The starting design is an antibody Fv modelled against a glutaredoxin domain-containing protein. Its light chain meets a group of target loops and the start of a helix, while its heavy chain lies farther along that helix.

Target sequence: MLKLPIIKIYGANRCHKTQYYIHYFKSRNINFQFYDVEENEFYADELRNLYENRKLNFPTIVIGTKRLRNPKETEIGKELQKLTEK

Starting design: VH: QVQLVQSGAEVKKPGSSVKVSCKASGGSFSRHIISWVRQAPGQGLEWMGGILLIFDTVNYAQKFQGRVTITADESTSTAYMELSSLRSEDTAVYYCARDIEGDGPPGWSFEVWGQGTLVTVSS VL: AIRMTQSPSSVSASVGDRVTITCRASQGIQNYVAWYQQKPGRAPKLLISTANKLQSGVPSRFSGGGSGRGFTLTISSLQLEDFATYYCQQDYSIPLTFGQGTKVEIK

Predicted structure:
Amino acid sequence: MLKLPIIKIYGANRCHKTQYYIHYFKSRNINFQFYDVEENEFYADELRNLYENRKLNFPTIVIGTKRLRNPKETEIGKELQKLTEK
Amino acid sequence: QVQLVQSGAEVKKPGSSVKVSCKASGGSFSRHIISWVRQAPGQGLEWMGGILLIFDTVNYAQKFQGRVTITADESTSTAYMELSSLRSEDTAVYYCARDIEGDGPPGWSFEVWGQGTLVTVSS
Amino acid sequence: AIRMTQSPSSVSASVGDRVTITCRASQGIQNYVAWYQQKPGRAPKLLISTANKLQSGVPSRFSGGGSGRGFTLTISSLQLEDFATYYCQQDYSIPLTFGQGTKVEIK
């Protein structure tokens, strides 16, 4: 039984790196929420508040308590593996 | 170490089609984006579309939507671009190109380029 | 589609000169810009990715900068082999788009 927390992707629909991670999670049947920071200022402010510099660098992927700014695929895999081992 | 080798030059009549091949050697084929970029004589670079095999994803520039078909054969590490209903304005060098090897998701900055395939459309 | 506008269209310069090429995006694209050099009859060569990351084997006289909508490519001391056309390219969103090119001519 999967125990994954809700996975959040902050990004933009028109950003191809954002789309890559949307496809990444969809292809693995992993549930996620997509927050478009170009279409919704509330989500843009949420992303700014995740980091001290308040820059809108995306995609940013939240897995559990871990916040991954523009991550490598291996970083995502590592965090997913941690969740399945708990 | 990665090379992209394209099929040879072609001369075509208006209204016909052309299919250009792009064979990759070295490195993983399916984890990279193979794009097609053309350049008419004396003109700039124009992205036509690209394929990412790992997700069966093909994207086309709107200008070419409906006339271009991009495919790939993973077993031979070969990508193909077919352009139909050719016009004289389609005379160009057609390049295949592959994204940067390395960190994170495949990008759309093109580190490796094929040698180019001249397609001449004339009656 | 995101338009990439380069300036100047061409520049004539002497060996040793500092050359700066600018590229402006019609929308914000963070730092998702690449720069290419192309010599006549040859495929483009990637110089810089992500606005300022110099590719392996590219001379250190090349540098890139900018973010958001405005970007630069600088050649700090022009050499004879730098005679070429230079293109910027956004890799933020599909369709990928190139600037119209800047031809650098050696006086």
């Amino acid at each position: 039984m999967l125990k994954l927390p809700i996975i959040k992707i902050y990004g933009a629909n028109r950003c191809h790196k954002t789309q890559y991670y949307i496809h990444y999670f969809k292809s693995r049947n992993i549930n996620f929420q997509f927050y478009d920071v170009e279409e919704n200022e509330f989500y843009a402010d949420e992303l700014r508040n995740l980091y001290e510099n308040r820059k809108l660098n995306f995609p940013t992927i939240v897995i559990g308590t871990k916040r991954l700014r523009n991550p490598k695929e291996t970083e995502i895999g590592k965090e997913l593996q941690k969740l399945t081992e708990k | 170490q990665v090379q992209l080798v394209q099929s040879g030059a072609e001369v075509k009549k208006p209204g016909s089609s052309v299919k250009v091949s792009c064979k990759a050697s070295g490195g993983s084929f399916s984890r990279h984006i193979i794009s097609w970029v053309r350049q008419a004589p004396g003109q700039g670079l124009e992205w036509m579309g690209g394929i990412l095999l790992i997700f069966d994803t093909v994207n086309y520039a709107q200008k070419f939507q409906g006339r271009v078909t991009i495919t790939a054969d993973e077993s031979t590490s070969t990508a193909y671009m077919e352009l139909s209903s050719l016009r004289s304005e389609d005379t160009a060098v057609y390049y295949c190109a592959r994204d940067i090897e390395g960190d994170g998701p495949p990008g759309w900055s093109f580190e490796v380029w094929g040698q180019g395939t001249l397609v001449t459309v004339s009656s | 589609a995101i338009r990439m506008t380069q300036s100047p269209s061409s520049v004539s310069a002497s060996v040793g000169d500092r050359v700066t090429i600018t590229c402006r995006a019609s929308q914000g694209i963070q730092n998702y810009v690449a720069w290419y050099q192309q010599k006549p009859g040859r495929a483009p060569k990637l110089l810089i990715s992500t606005a300022n990351k110099l590719q392996s084997g590219v001379p250190s006289r090349f540098s890139g900068g900018g973010s958001g909508r405005g970007f630069t490519l600088t050649i700090s001391s022009l050499q004879l082999e730098d005679f070429a056309t230079y293109y910027c390219q956004q890799d933020y969103s599909i369709p990928l788009t190139f600037g119209q090119g800047t031809k650098v001519e050696i006086k």

Residues are numbered sequentially along each chain, not by an antibody scheme. The light-chain loops CDR-L1 and CDR-L3 gather around target Arg14, His16, Lys17 and Phe58, and the heavy-chain loops CDR-H2 and CDR-H3 cover the area around target Tyr20. All structures and effects here come from comparing computed predictions, not from measurement.

The first step is heavy-chain P105D, in CDR-H3, where the proline rests against target Tyr20 and Tyr21. Compared with the starting design, this swap is predicted to reduce affinity. No reliable pose emerges, but a carboxylate is probably a poor substitute for a nonpolar ring beside these aromatic side chains.

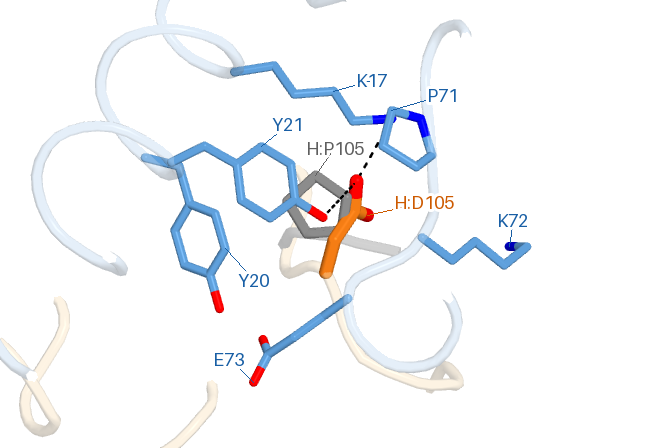
Heavy-chain P105D near target Tyr20, Tyr21 and Lys72, with the old side chain in gray, the new one in orange and target residues in blue. In every panel, a dashed line is a polar contact in that particular model; the text counts only contacts that most of the models share.

Heavy-chain Leu52, in CDR-H2, has no consistent contact with the target. If we introduce L52G, predicted binding holds steady. Glycine makes no lasting contact either, so the side chain appears to contribute little at this stage. The starting design remains the working design, meaning the best so far and the basis for each new swap.

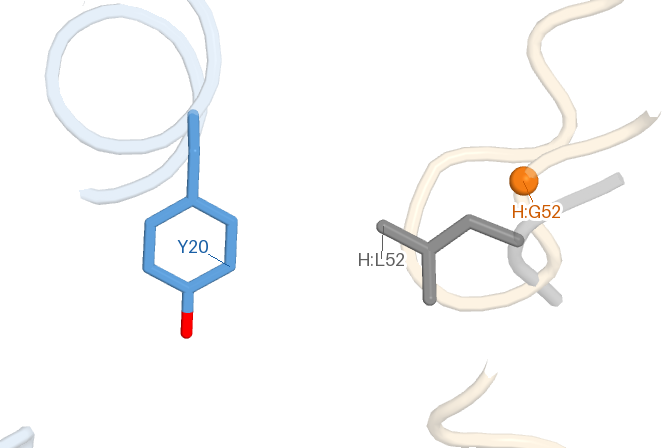
Heavy-chain L52G, shown with target Tyr20.

Light-chain N31D alters a CDR-L1 asparagine that likewise lacks a stable contact. By the model's reckoning, the variant is a stronger binder than the working design, and it is carried forward. Asp31 forms a salt bridge with Arg69 on a target strand, so the added charge likely explains the gain. Elsewhere in the light chain, Asp91 pairs with target Lys17 and Ile94 settles against target His16.

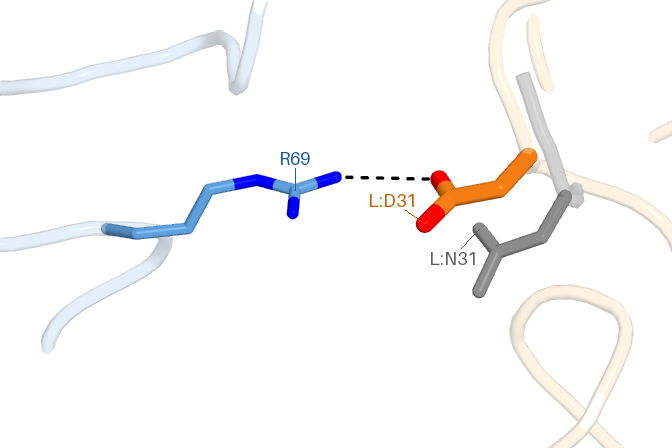
Heavy-chain residues aside, this view shows light-chain N31D with target Arg69.

Heavy-chain G104D adds a side chain in CDR-H3, where glycine only grazes target Asn70 and Lys72. Against the working design, predicted binding is equivalent, and the swap is not kept. Asp104 lies against target Lys72 and Glu73 and hydrogen-bonds to Thr74 and the nearby backbone. These gains may be offset by the like charge of Glu73 and by loss of the salt bridge from light-chain Asp91.

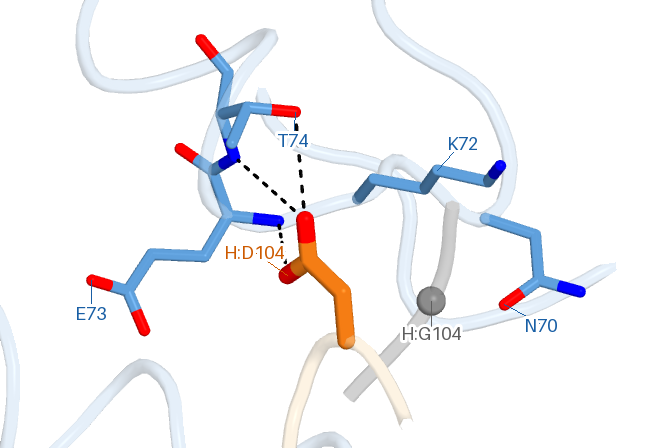
Heavy-chain G104D beside target Lys72, Glu73 and Thr74.

Light-chain Asp91, in CDR-L3, holds target Lys17 through that salt bridge and a backbone hydrogen bond. For D91S, the model expects binding to fall. It cannot place the variant with confidence, though the missing charge partner for Lys17 is a plausible cause.

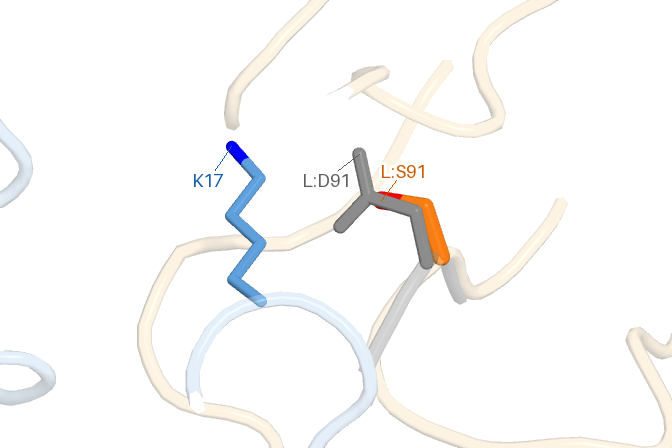
Light-chain D91S, shown with target Lys17.

Heavy-chain G104N returns to the glycine that skims target Asn70 and Lys72. It is predicted to preserve affinity, leaving the working design unchanged. Asn104 contacts target Lys72 and Glu73 and hydrogen-bonds to the Glu73 backbone, while light-chain Asp91 again loses its salt bridge. Since the neutral amide fares like aspartate, repulsion alone is unlikely to be what limits this position.

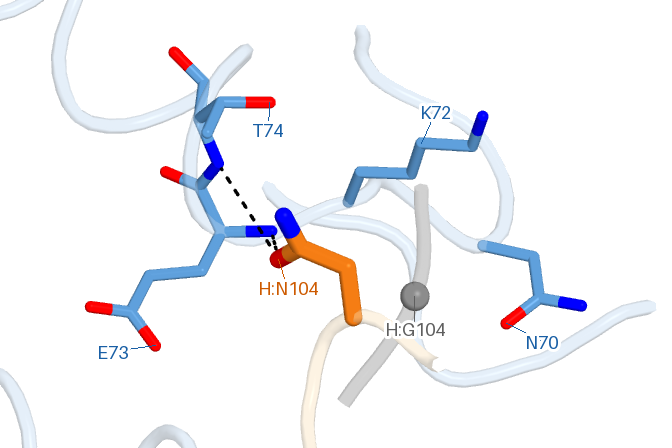
Heavy-chain G104N beside target Lys72 and Glu73.

Light-chain Gln30, in CDR-L1, leans on target Phe58 and hydrogen-bonds to its backbone. With Q30K, we see much looser binding in the prediction. There is no dependable pose to inspect, but lysine gives up the amide and probably brings positive charge too near target Arg69.

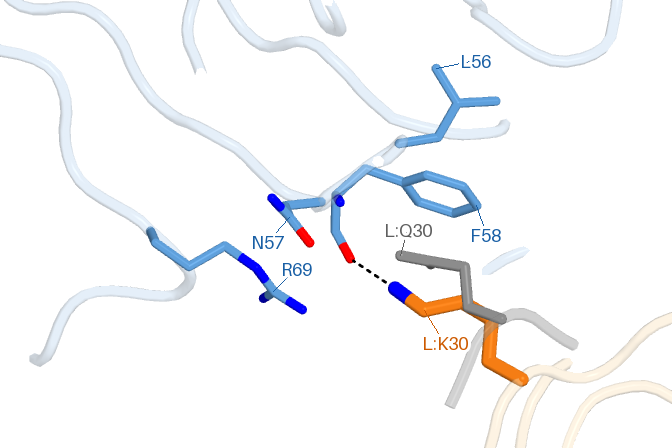
Light-chain Q30K near target Phe58 and Arg69.

Heavy-chain P105E replaces the proline, which now touches target Asn70 as well as Tyr20 and Tyr21. The model rates this variant a weaker binder than the working design, and its placement is uncertain. The longer acid does not rescue the position, suggesting that this aromatic patch disfavors negative charge.

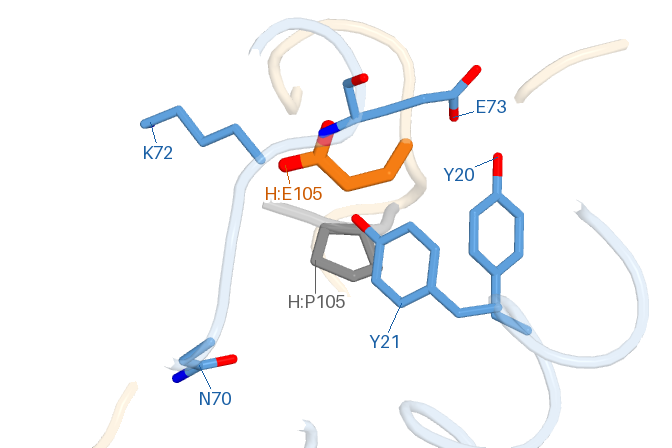
Heavy-chain P105E near target Tyr20, Tyr21 and Asn70.

Light-chain Y92Q removes a CDR-L3 ring that lies against target Arg14, Cys15 and Phe58. The tyrosine also hydrogen-bonds to target Glu38 and, backbone to backbone, to His16. Relative to the working design, predicted binding is stronger, and the swap is adopted. Gln92 keeps only the Arg14 contact and the backbone bond, and light-chain Gln27 loses its bond to Arg14. However, light-chain Asp91 gains hydrogen bonds to His16, so the slimmer side chain may let the loop seat better.

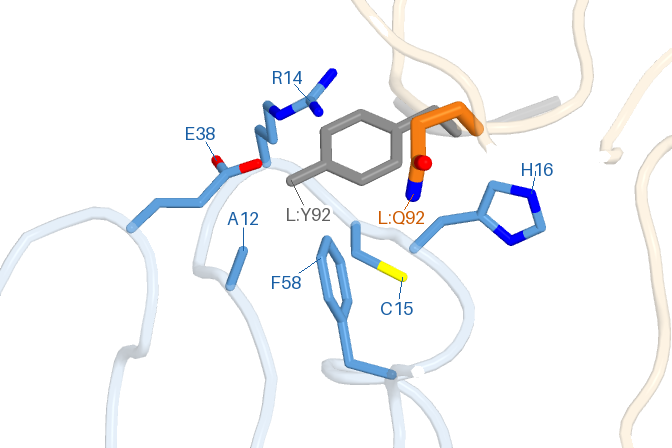
Light-chain Y92Q among target Arg14, Cys15, His16, Glu38 and Phe58.

Light-chain Tyr32, in CDR-L1, packs against target Lys17 and hydrogen-bonds to Arg69 and the Phe58 backbone. For Y32R, binding is expected to drop sharply. The model settles on no clear arrangement. Trading a well-connected ring for a positive charge between two basic target residues is the likely problem.

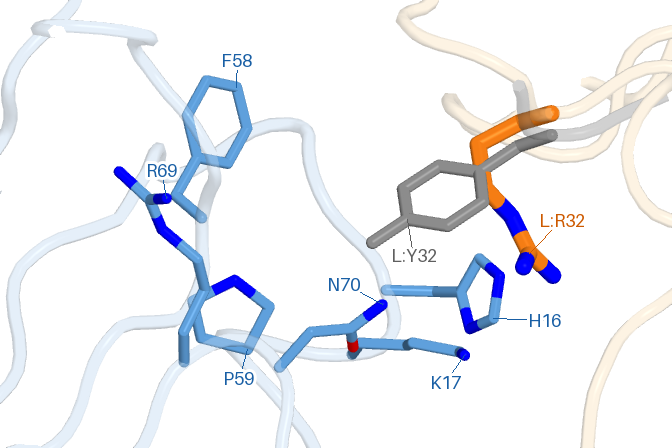
Light-chain Y32R near target Lys17, Phe58 and Arg69.

Heavy-chain G104V puts a nonpolar branch where glycine now brushes target Lys72 and Glu73. It is predicted to leave affinity about the same and is not retained. Val104 contacts target Tyr20 and Glu73 and forms a backbone bond with the latter, but light-chain Gln30 and Tyr32 lose contacts with target Phe58. With all three replacements, gains at this position seem to be paid for in the light chain.

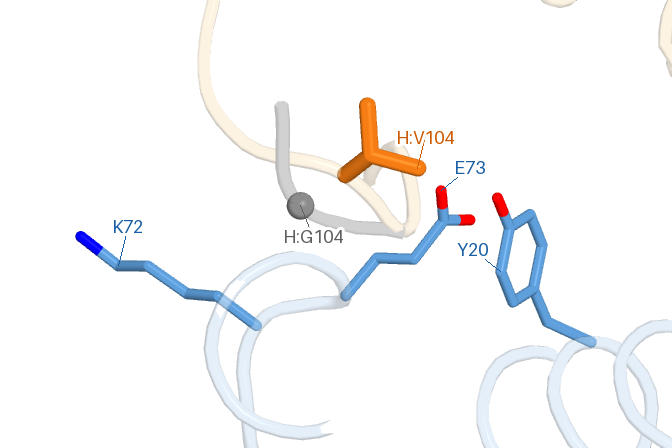
Heavy-chain G104V beside target Tyr20, Lys72 and Glu73.

Light-chain Ile94, in CDR-L3, makes only glancing contact with target Arg14 and His16. If we introduce I94R, the modelled binding loosens. Arg94 does lie against His16 and hydrogen-bond to it, and it adds a backbone bond to Arg14. Yet light-chain Asp91 loses its hold on target Lys17 and a bond to His16, so extra positive charge may unsettle this basic region.

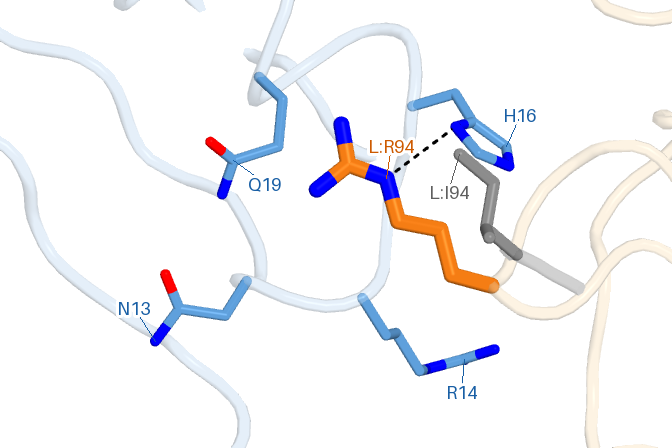
Light-chain I94R near target Arg14 and His16.

Heavy-chain F55S removes a CDR-H2 ring that rests on target Tyr20, His23 and Tyr24. By the model's estimate, the variant binds more strongly, and it becomes the working design. Ser55 has no persistent contact at this stage, and the only gain is light-chain Gln92 reaching target Phe58. The contacts do not readily explain the result.

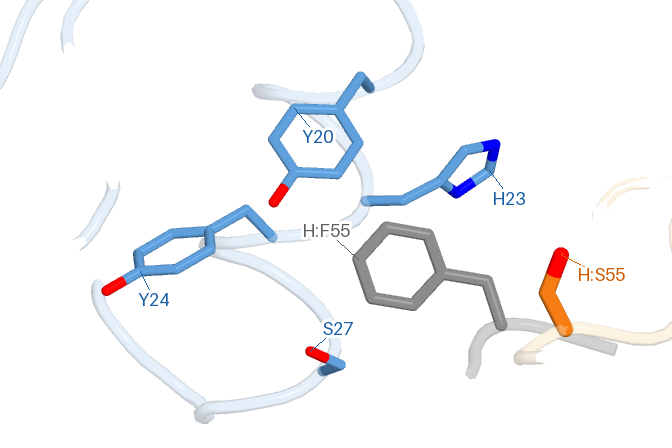
Heavy-chain F55S near target Tyr20, His23 and Tyr24.

Heavy-chain P105L revisits the proline lying on target Tyr20 and Tyr21. Set against the working design, it comes out stronger in the prediction and is kept. Leu105 packs against Tyr20. Taken with the two acidic swaps, this suggests that the site favors nonpolar character and does not need proline's rigid backbone.

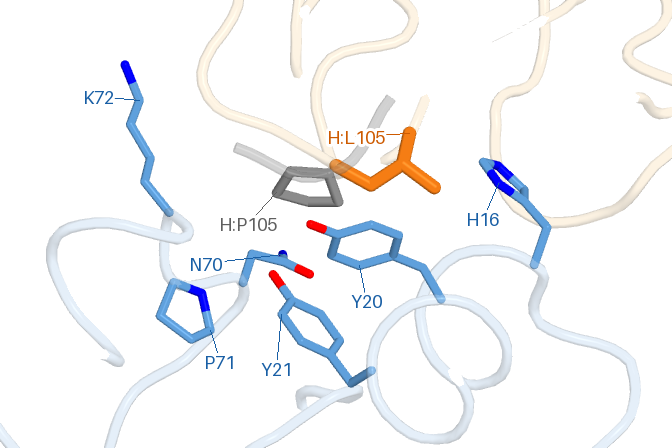
Heavy-chain P105L beside target Tyr20 and Tyr21.

Light-chain I94Y replaces the isoleucine, which now sits against target His16. The model expects binding to rise, and the swap joins the working design. Tyr94 touches the same residue, so the contacts alone do not show why. A neutral ring may cover the histidine better than isoleucine does, without arginine's charge.

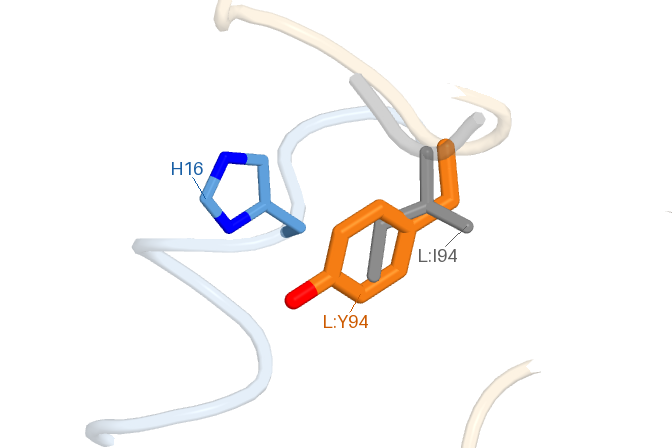
Light-chain I94Y, shown with target His16.

Light-chain D91S is tried again, now that the aspartate hydrogen-bonds to target His16, makes backbone bonds to His16 and Lys17, and forms a salt bridge with Lys17. It is predicted to reduce affinity greatly. Ser91 retains only the backbone bond to His16. The penalty is larger than before, plausibly because the carboxylate now serves both target residues.

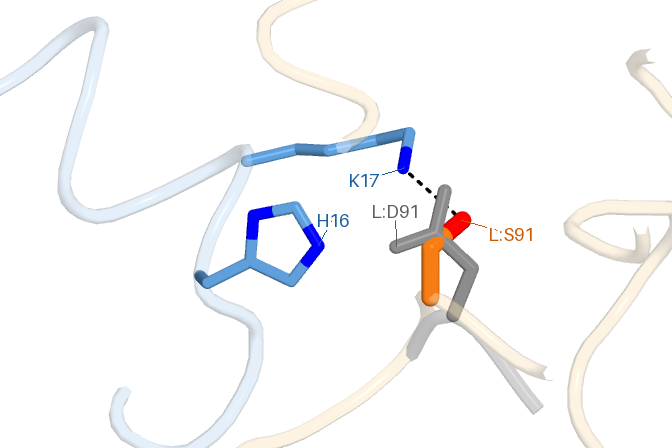
Light-chain D91S beside target His16 and Lys17.

The best design overall carries heavy-chain F55S/P105L and light-chain N31D/Y92Q/I94Y. It is predicted to bind far better than the starting design, and its interface is modelled with confidence.

Final design: VH: QVQLVQSGAEVKKPGSSVKVSCKASGGSFSRHIISWVRQAPGQGLEWMGGILLISDTVNYAQKFQGRVTITADESTSTAYMELSSLRSEDTAVYYCARDIEGDGLPGWSFEVWGQGTLVTVSS VL: AIRMTQSPSSVSASVGDRVTITCRASQGIQDYVAWYQQKPGRAPKLLISTANKLQSGVPSRFSGGGSGRGFTLTISSLQLEDFATYYCQQDQSYPLTFGQGTKVEIK

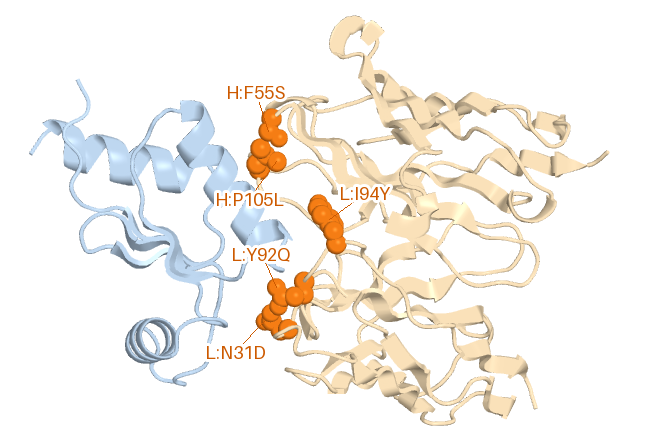
The final complex, with the target in pale blue, the binder in pale orange and the side chains that differ from the start as orange spheres.

The predictions favor a binder that answers this target's basic residues with well-placed acids: light-chain Asp91 for target Lys17 and His16, and light-chain Asp31 for target Arg69. Around them, neutral side chains are preferred. Light-chain Gln30 and Tyr32 bond to the target's Phe58 backbone, light-chain Gln92 does better than tyrosine beside target Arg14, and light-chain Tyr94 covers target His16. Target Tyr20 favors nonpolar company, supplied by heavy-chain Leu105 together with Pro106 and Trp108, although those two were never varied. Heavy-chain position 55 does better with a small serine than with phenylalanine, while positions 52 and 104 are indifferent to the swaps tried. The predictions argue against positive charge at light-chain positions 30, 32 and 94, acids at heavy-chain position 105, and removal of the light-chain Asp91 carboxylate.